Fitting a nanobody to the surface of SpaK

How does one protein cover greasy side chains while also satisfying the charged and polar groups beside them? That is the problem at this site on SpaK, a Salmonella typhimurium protein, where leucines and a phenylalanine share a surface with aspartate, glutamate and arginine. All structures and binding outcomes here come from computation, not experiment.

Target sequence: MQHLDIAELVRSALEVSGCDPSLIGGIDSHSTIVLDLFALPSICISVKDDDVWIWAQLGADSMVVLQQRAYEILMTIMEGCHFARGGQLLLGEQNGELTLKALVHPDFLSDGEKFSTALNGFYNYLEVFSRSLMR

Starting nanobody: QLQLVESGGGLVQAGGSLRLSCTASGSTNYMGWFRQGPGKEREFVAYINWLSDNTYYADSVKGRFTISRDNAKNTLYLQMNSLKSEDTAVYYCAASNSYLKISAVWGKGTRVTVSS

Computed backbone of the complex, before any changes:
């Protein structure tokens, strides 16, 4: 039986990225881990039934902007996402906002270096989506 | 250790302009400006990803402020036009090689006061 400690995995991934993991306050493996960014929406990490999700809410007007940018957004989704199960990012709606989500592929949960690759990849997509929505 | 030195703050009339500078002791990938008014939390103003040259602005300053850089001097600028009393704050430069805010190094800040 494989046991996942998401708090330890995140700390390890941040160490690989050169961050001091002691700066991550209040990590609970049963709670959402929130990573603040400079200007972009926070990256959130949640565990449900041993599945690991990386996700972000894209802002209050993002559903309206989706109507204007739908083709651009769909083309980005269609590029695929190698660190996600099914090879694709998910786009959903929560509380009236677009939510960008990745169900992390188990291969990227094996150690901090693999998970940091998933985090960095998610950040890159988040930047692309945020630029489209903040126009 | 990366160090940041801000300059260019001062007293300015409402409607006026001011240019802030931030010189980094080494190259970084991400830089930005934050500000803190009296009794308020530090808030985002503007940010640049130096790798892509992508820029971002808070809604409250969009159209009035312009962030830019001089790569040769490792210097970040904030051009502030059409200043309002609400822009009165200590302005902090932030920089990091990571996109994570927690990894940021912060300057000591430069004070901007906008008078009526």
């Amino acid at each position: 039986m494989q046991h996942l400690d998401i708090a330890e995995l995140v700390r390890s991934a941040l160490e690989v990225s050169g961050c001091d993991p002691s700066l991550i306050g209040g990590i609970d493996s049963h709670s959402t881990i929130v990573l603040d960014l400079f200007a972009l929406p926070s990256i959130c990490i949640s565990v449900k039934d041993d599945d690991v999700w990386i996700w972000a809410q894209l802002g209050a007007d993002s559903m309206v902007v989706l109507q204007q940018r739908a083709y651009e957004i769909l083309m980005t989704i269609m590029e695929g996402c190698h660190f996600a199960r099914g090879g694709q990012l998910l786009l959903g709606e929560q509380n009236g906002e677009l939510t960008l989500k990745a169900l992390v592929h188990p291969d990227f949960l094996s150690d901090g270096e693999k998970f940091s690759t998933a985090l960095n990849g998610f950040y890159n997509y988040l930047e692309v989506f945020s630029r489209s929505l903040m126009r | 250790q990366l160090q940041l030195v801000e300059s260019g703050g001062g007293l300015v009339q409402a409607g006026g302009s001011l240019r802030l500078s931030c010189t980094a002791s080494g190259s970084t990938n991400y830089m930005g400006w934050f500000r803190q008014g009296p009794g308020k939390e530090r808030e985002f103003v503007a940010y640049i990803n130096w790798l892509s040259d992508n820029t971002y602005y808070a809604d409250s300053v969009k159209g009035r402020f312009t962030i830019s850089r001089d790569n040769a001097k490792n210097t970040l600028y904030l051009q502030m036009n059409s200043l309002k009393s609400e822009d009165t704050a200590v302005y902090y430069c932030a920089a990091s090689n990571s996109y994570l805010k927690i990894s940021a190094v912060w300057g000591k800040g430069t004070r901007v006061t906008v008078s009526s």

Residues are numbered sequentially along each chain, not by an antibody scheme. At the start, the nanobody's framework meets the target loop around Phe38. Its second binding loop, CDR2, faces the target helix bearing Glu127 and Arg131, while its third, CDR3, runs alongside target Asp36. Each mutant is built from and compared with the reference, the best design so far.

1. What happens when CDR3 takes the edit Leu100 to Phe? Result: predicted binding is about the same. Leucine touches target Leu14 and Leu35, and the ring also reaches Ser17, Cys19 and Leu37. The wider contact brings no clear benefit, so the start remains the reference.

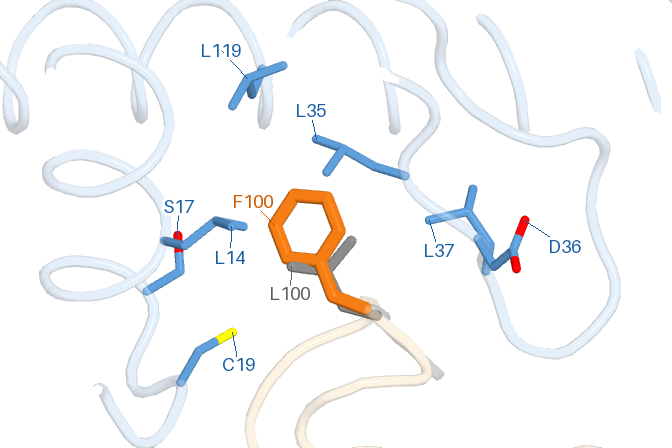
Leu100 to Phe, with the old side chain gray, the new one orange and target residues, including Leu14, Cys19 and Leu35, blue. Throughout, dashed lines are the polar contacts of just the one model drawn; the text counts only contacts that most of the models share.

2. How do Asn54 to Phe in CDR2 and Ser96 to Gly in CDR3 fare together? Result: the mutant is predicted to bind worse. Phe54 adds target Glu127 to the existing Arg131 contact, but glycine gives up most of serine's contact with target Phe38. Binder Tyr56 also shifts its hydrogen bond from the Glu127 side chain to its backbone. Either edit could be responsible.

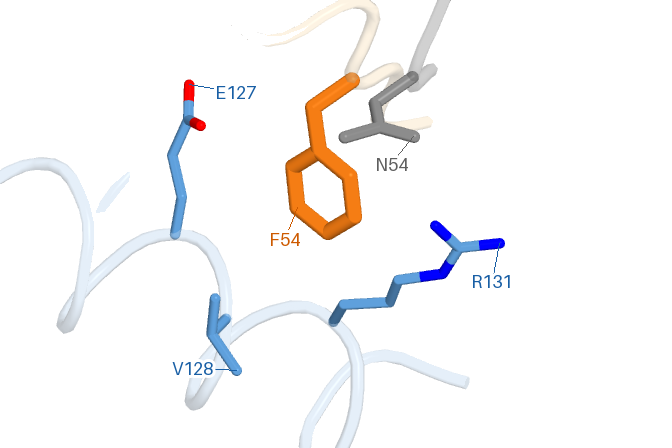
Asn54 to Phe beside target Glu127, Val128 and Arg131.

3. What does Ser98 to Ile do in CDR3? Result: it is predicted to bind far worse. Serine only grazes target Cys19 and Phe38, yet with isoleucine the nanobody cannot be placed reliably. A branched side chain may crowd the loop, though there are no trustworthy new contacts to confirm this.

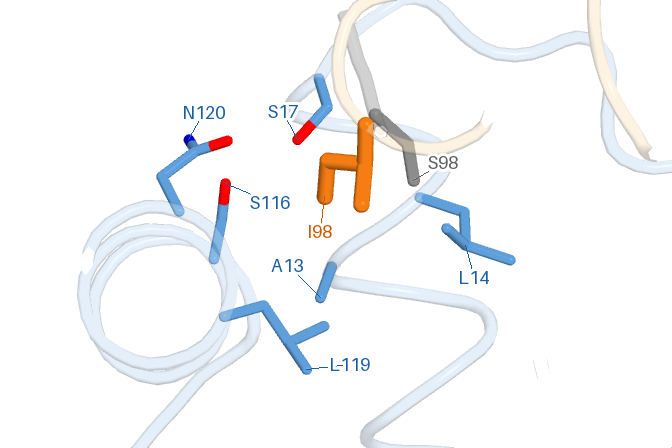
Ser98 to Ile, with the old binder overlaid on the new pose, near target Leu14, Ser17 and Asn120.

4. What about Asn97 to Pro with Lys101 to Ile, both in CDR3? Result: this pair is predicted to bind slightly better. Asn97 has no stable target contact, and proline merely brushes target Gly18. Ile101 keeps the backbone hydrogen bond to target Asp36 and trades contact with Leu37 for Phe38. A nonpolar side chain may suit that ring, or proline may stiffen the loop. Both edits enter the reference, with the credit unresolved.

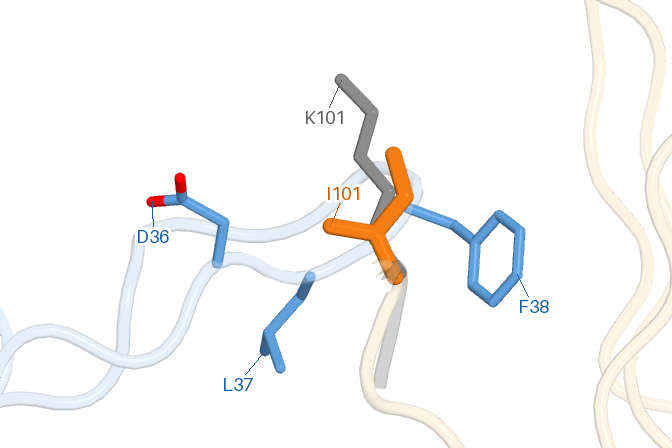
Lys101 to Ile against target Asp36, Leu37 and Phe38.

5. What follows from Tyr30 to Phe, in the first binding loop, plus Leu100 to Phe? Result: the combination is predicted to bind worse. Position 30 loses its hydroxyl and a faint contact with target Phe38, while Phe100 adds target Cys19 and Leu37. In CDR2, hydrogen bonds from Ser52 to target Glu127 and from Asn54 to target Arg131 disappear, which may outweigh the added packing.

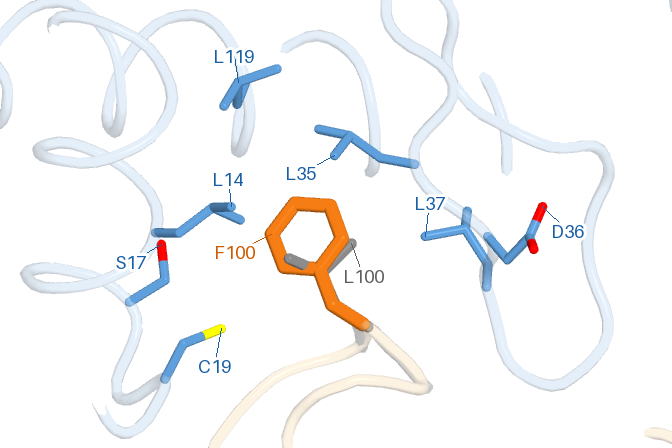
Leu100 to Phe among target Leu14, Cys19, Leu35 and Leu37.

6. And Leu100 to Phe alone, on the present reference? Result: it is predicted to bind worse. The ring again reaches beyond target Leu14 and Leu35, but binder Asn49 and Ser52 lose their respective hydrogen bonds to target Tyr123 and Glu127. An edit that is neutral in one background can carry a cost in another.

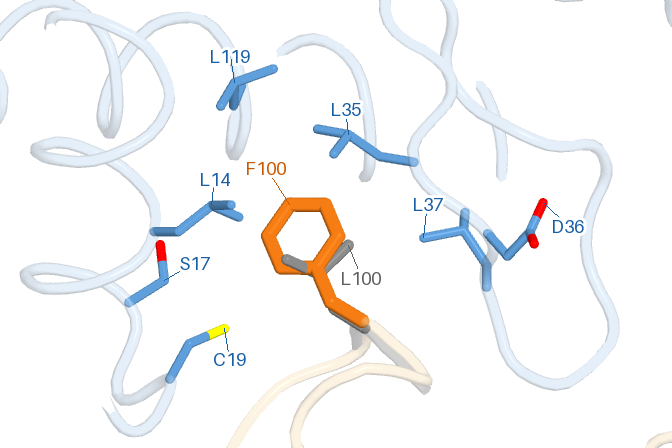
Leu100 to Phe with target Leu14, Ser17, Cys19 and Leu35.

7. What is the effect of Tyr56 to Thr, at the end of CDR2? Result: this mutant is predicted to bind far worse. Tyrosine lies across target Ala39, Leu40, Glu127, Arg131 and Met134 and hydrogen bonds to Glu127. Threonine reaches only Met134, and neighbouring CDR2 hydrogen bonds vanish. Despite new bonds elsewhere, nothing appears to replace a ring that spans the target's loop and helix.

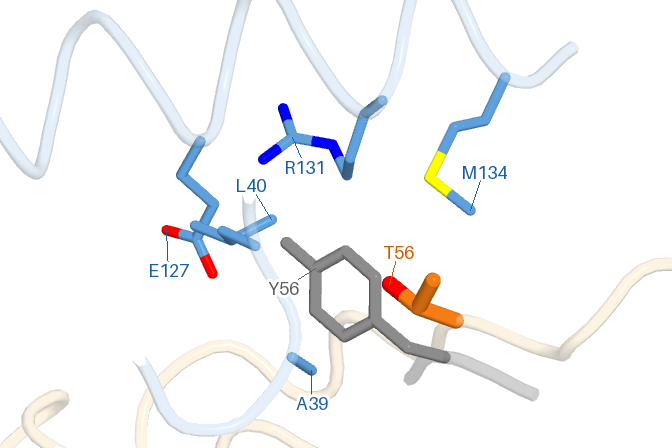
Tyr56 to Thr facing target Ala39, Leu40, Glu127, Arg131 and Met134.

8. How does the extra methylene of Asn49 to Gln play out in CDR2? Result: the nanobody is predicted to bind far worse. Both amides hydrogen bond to target Tyr123 and Glu127, but with glutamine, binder Ser52 and Asn54 lose their bonds to Glu127. The longer side chain may keep its own partners by displacing its neighbours.

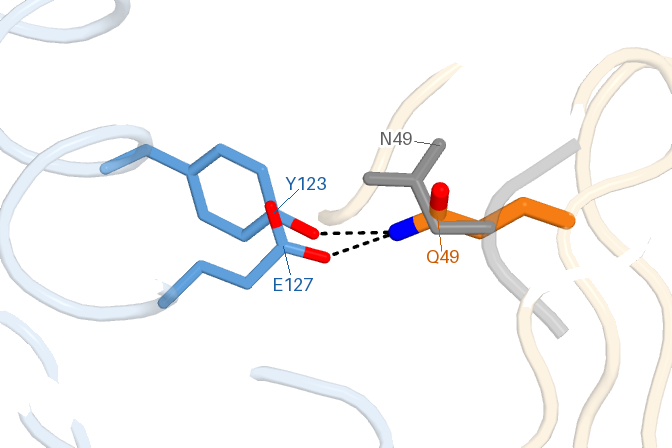
Asn49 to Gln next to target Tyr123 and Glu127.

9. What comes of Leu100 to Ile? Result: the isomer is predicted to bind worse. It touches target Leu14 and Leu35 just as leucine does, so local contacts do not explain the difference. Binder Asn49 and Ser52 lose bonds to target Tyr123 and Glu127, suggesting a small shift in how the nanobody sits.

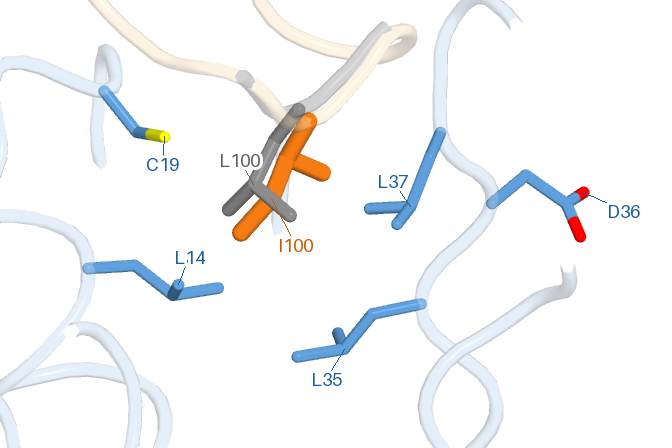
Leu100 to Ile near target Leu14, Cys19 and Leu35.

10. What does Asn54 to Phe do by itself? Result: it is predicted to bind better, and becomes the reference. Asparagine hydrogen bonds to target Glu127 and Arg131. Phenylalanine cannot, but it rests against both and extends to target Leu40 and Ser130. Some nearby hydrogen bonds go, while the backbone of binder Ser52 gains one to Arg131. Charged side chains have nonpolar stems, and covering these plausibly repays the loss. This also casts suspicion on Gly96 in mutant 2, although the backgrounds differ.

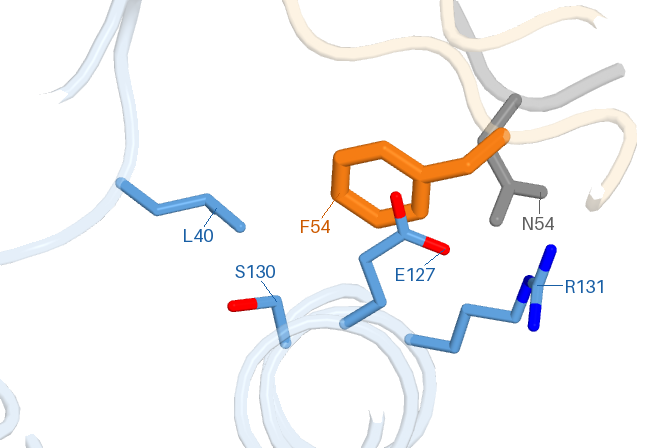
Asn54 to Phe against target Leu40, Glu127, Ser130 and Arg131.

11. How does CDR3 respond to Ile101 to Met with Ser103 to Gln? Result: the pair is predicted to bind far worse. Methionine retains isoleucine's contacts, and glutamine firms up serine's faint contact with target Cys19 while bonding to the Gly18 backbone. Across the interface, however, binder Ser52 loses its bonds to target Glu127 and Arg131, and binder Phe54 leaves target Leu40. These losses may explain the drop, but cannot be assigned to either edit.

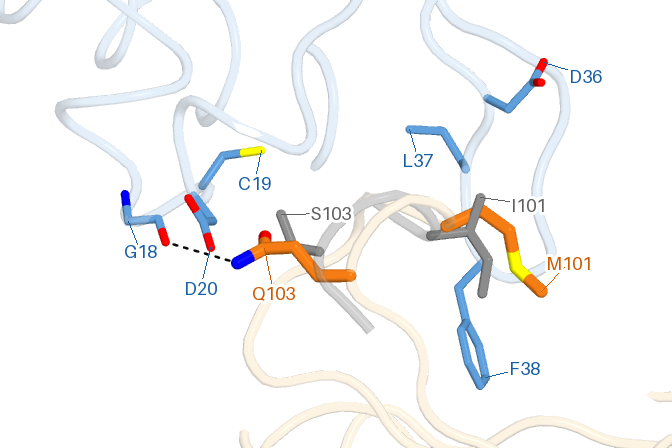
Ile101 to Met and Ser103 to Gln with target Gly18, Cys19, Asp36 and Phe38.

12. What about Ser96 to Tyr together with Ile101 to Ser? Result: this version is predicted to bind far worse. Both original residues touch target Phe38, and the mutant has no dependable bound arrangement. Tyrosine might overfill one spot, or serine might leave the other uncovered.

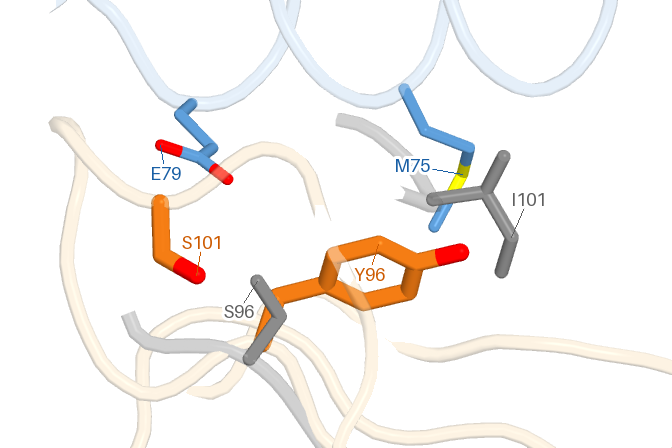
Ser96 to Tyr and Ile101 to Ser, with the old binder overlaid on the new pose, and target Met75 and Glu79.

13. Where do Asp53 to Gly and Phe54 to Tyr take CDR2? Result: the mutant is predicted to bind worse. Glycine drops aspartate's glancing contact with target Arg131. Tyrosine hydrogen bonds to that arginine but loses phenylalanine's contacts with target Leu40 and Ser130, and binder Asn49 and Ser52 no longer bond to target Glu127. The pairing leaves each edit's share unclear.

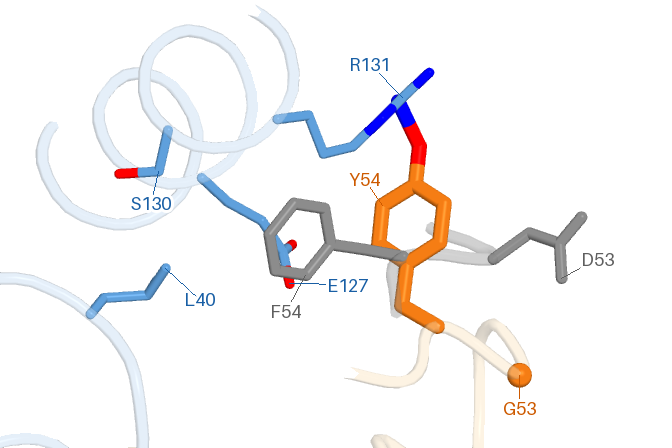
Asp53 to Gly and Phe54 to Tyr beside target Leu40, Glu127, Ser130 and Arg131.

14. And Asp53 to Gly alone? Result: it too is predicted to bind worse. Although aspartate hardly meets target Arg131, without it the Ser52 backbone of the binder loses its bond to that residue, and binder Phe54 slips off target Ser130. Aspartate may help shape the loop or provide a favourable charge near the arginine.

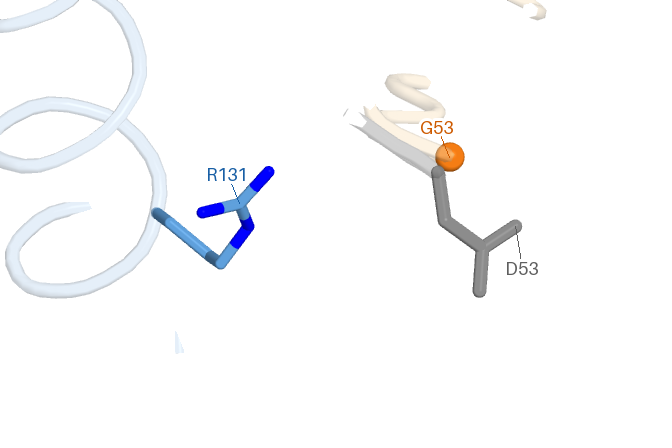
Asp53 to Gly near target Arg131.

15. What does Asp53 to Tyr do instead? Result: again the nanobody is predicted to bind worse. The ring, like aspartate, only skims target Arg131, while binder Phe54 exchanges target Ser130 for Met134. With both a tiny and a bulky replacement falling short, the lost negative charge is a plausible common cause.

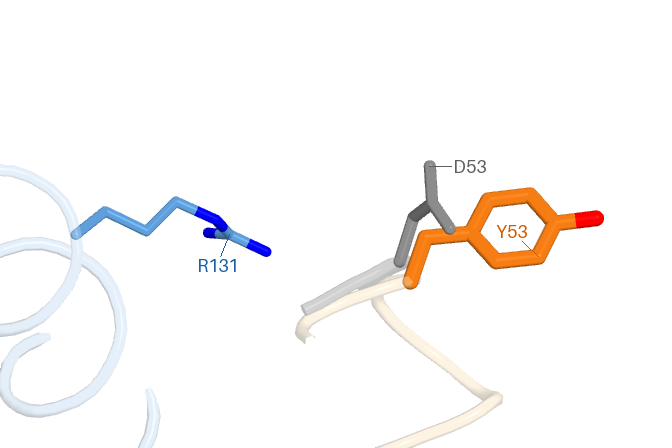
Asp53 to Tyr near target Arg131.

16. What is the effect of Ile102 to Ala in CDR3? Result: this mutant is predicted to bind better, and is carried forward as the reference. Both side chains touch target Leu23, in a helix, so the contacts offer no explanation. Perhaps a methyl group is enough here and is easier to accommodate.

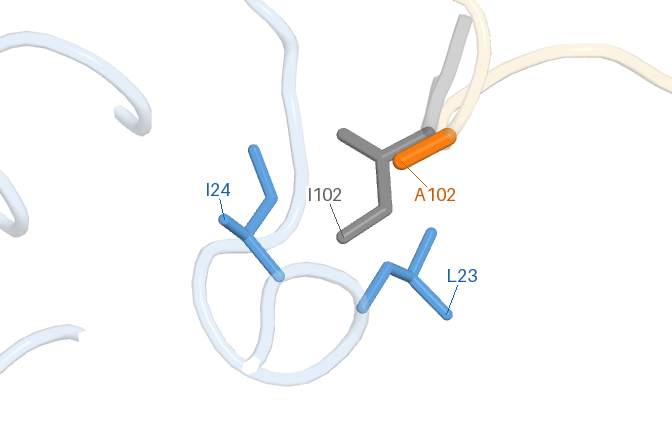
Ile102 to Ala beside target Leu23 and Ile24.

17. How does Met31 to Trp fare, at the end of the first binding loop? Result: predicted binding is essentially unchanged, and methionine stays. Neither side chain does more than graze target Phe38. Contacts gained elsewhere, including binder Ala104 against that ring, make no clear difference.

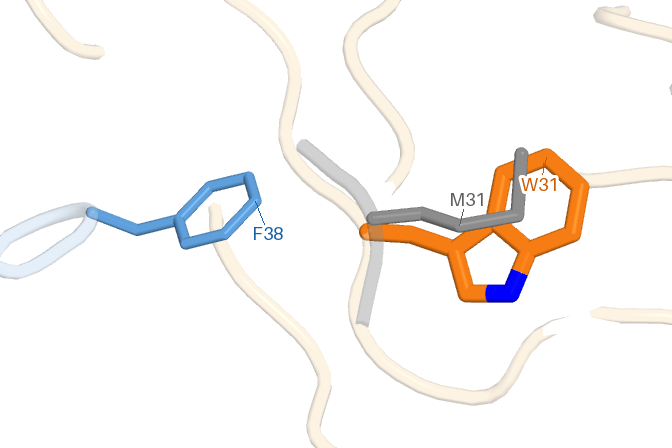
Met31 to Trp near target Phe38.

18. What happens with Ala102 to Val? Result: it is predicted to bind about equally well, so the reference keeps alanine. Valine holds the contact with target Leu23 and adds Ile24. The position seems to accept either small nonpolar residue without rewarding the extra contact.

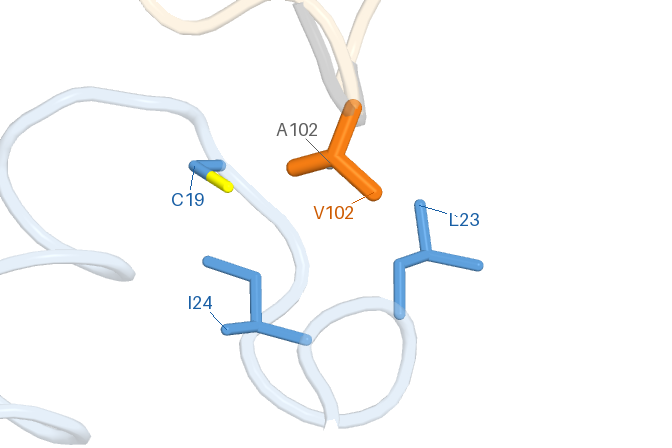
Ala102 to Val with target Cys19, Leu23 and Ile24.

19. What do Tyr99 to Leu and Ser103 to Leu do in CDR3? Result: together they are predicted to bind far worse. Tyr99 lies against target Leu37, Asn120 and Tyr123 and hydrogen bonds to both the side chain and backbone of Asn120, whereas Ser103 only brushes target Cys19 and Leu23. The mutant's placement is uncertain. Losing tyrosine's ring and hydroxyl is a likely cause, but that edit is not tested alone.

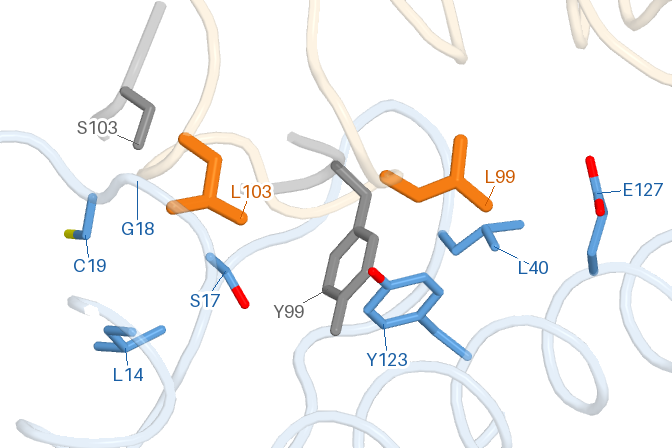
Tyr99 to Leu and Ser103 to Leu, with target residues including Leu14, Cys19 and Tyr123.

The best design overall is mutant 16, which carries Asn54 to Phe, Asn97 to Pro, Lys101 to Ile and Ile102 to Ala. It is predicted to bind far better than the start, with a confidently modelled interface.

Final nanobody: QLQLVESGGGLVQAGGSLRLSCTASGSTNYMGWFRQGPGKEREFVAYINWLSDFTYYADSVKGRFTISRDNAKNTLYLQMNSLKSEDTAVYYCAASPSYLIASAVWGKGTRVTVSS

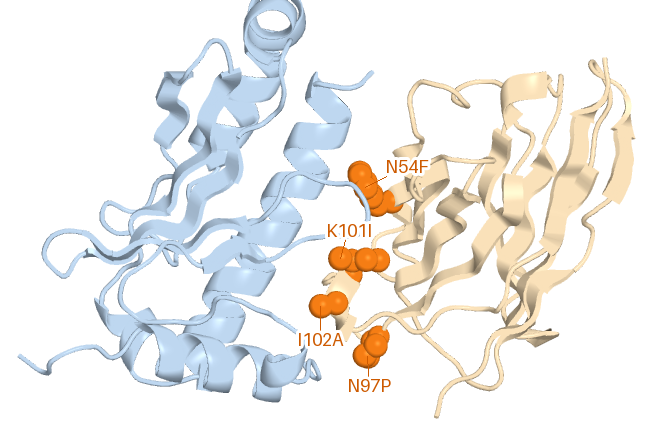
The final complex, with the target pale blue, the binder pale orange and side chains that differ from the start as orange spheres.

So what does SpaK want from a binder? Around target Phe38, the predictions favor the nanobody's aromatic Tyr30, Phe34 and Tyr47, a small Ser96 and a nonpolar Ile101, whose backbone pairs with target Asp36. The slight advantage of Ile101 is seen only together with Pro97. Along the target helix from Asn120 to Arg131, they favor rings at binder positions 54, 56 and 99, with short polar Asn49 and Ser52 supplying hydrogen bonds to target Glu127 and an acidic Asp53 near target Arg131. Elsewhere in the binder, leucine is preferred at 100, and alanine or valine at 102.

The predictions argue against shrinking binder Tyr56, lengthening Asn49, replacing Asp53 or putting isoleucine at 98. Paired edits also suggest caution about removing Tyr99 or adding bulk at 96 and 103. Above all, extra contact at one position is a poor guide, since it often comes with lost hydrogen bonds around target Glu127 and Arg131.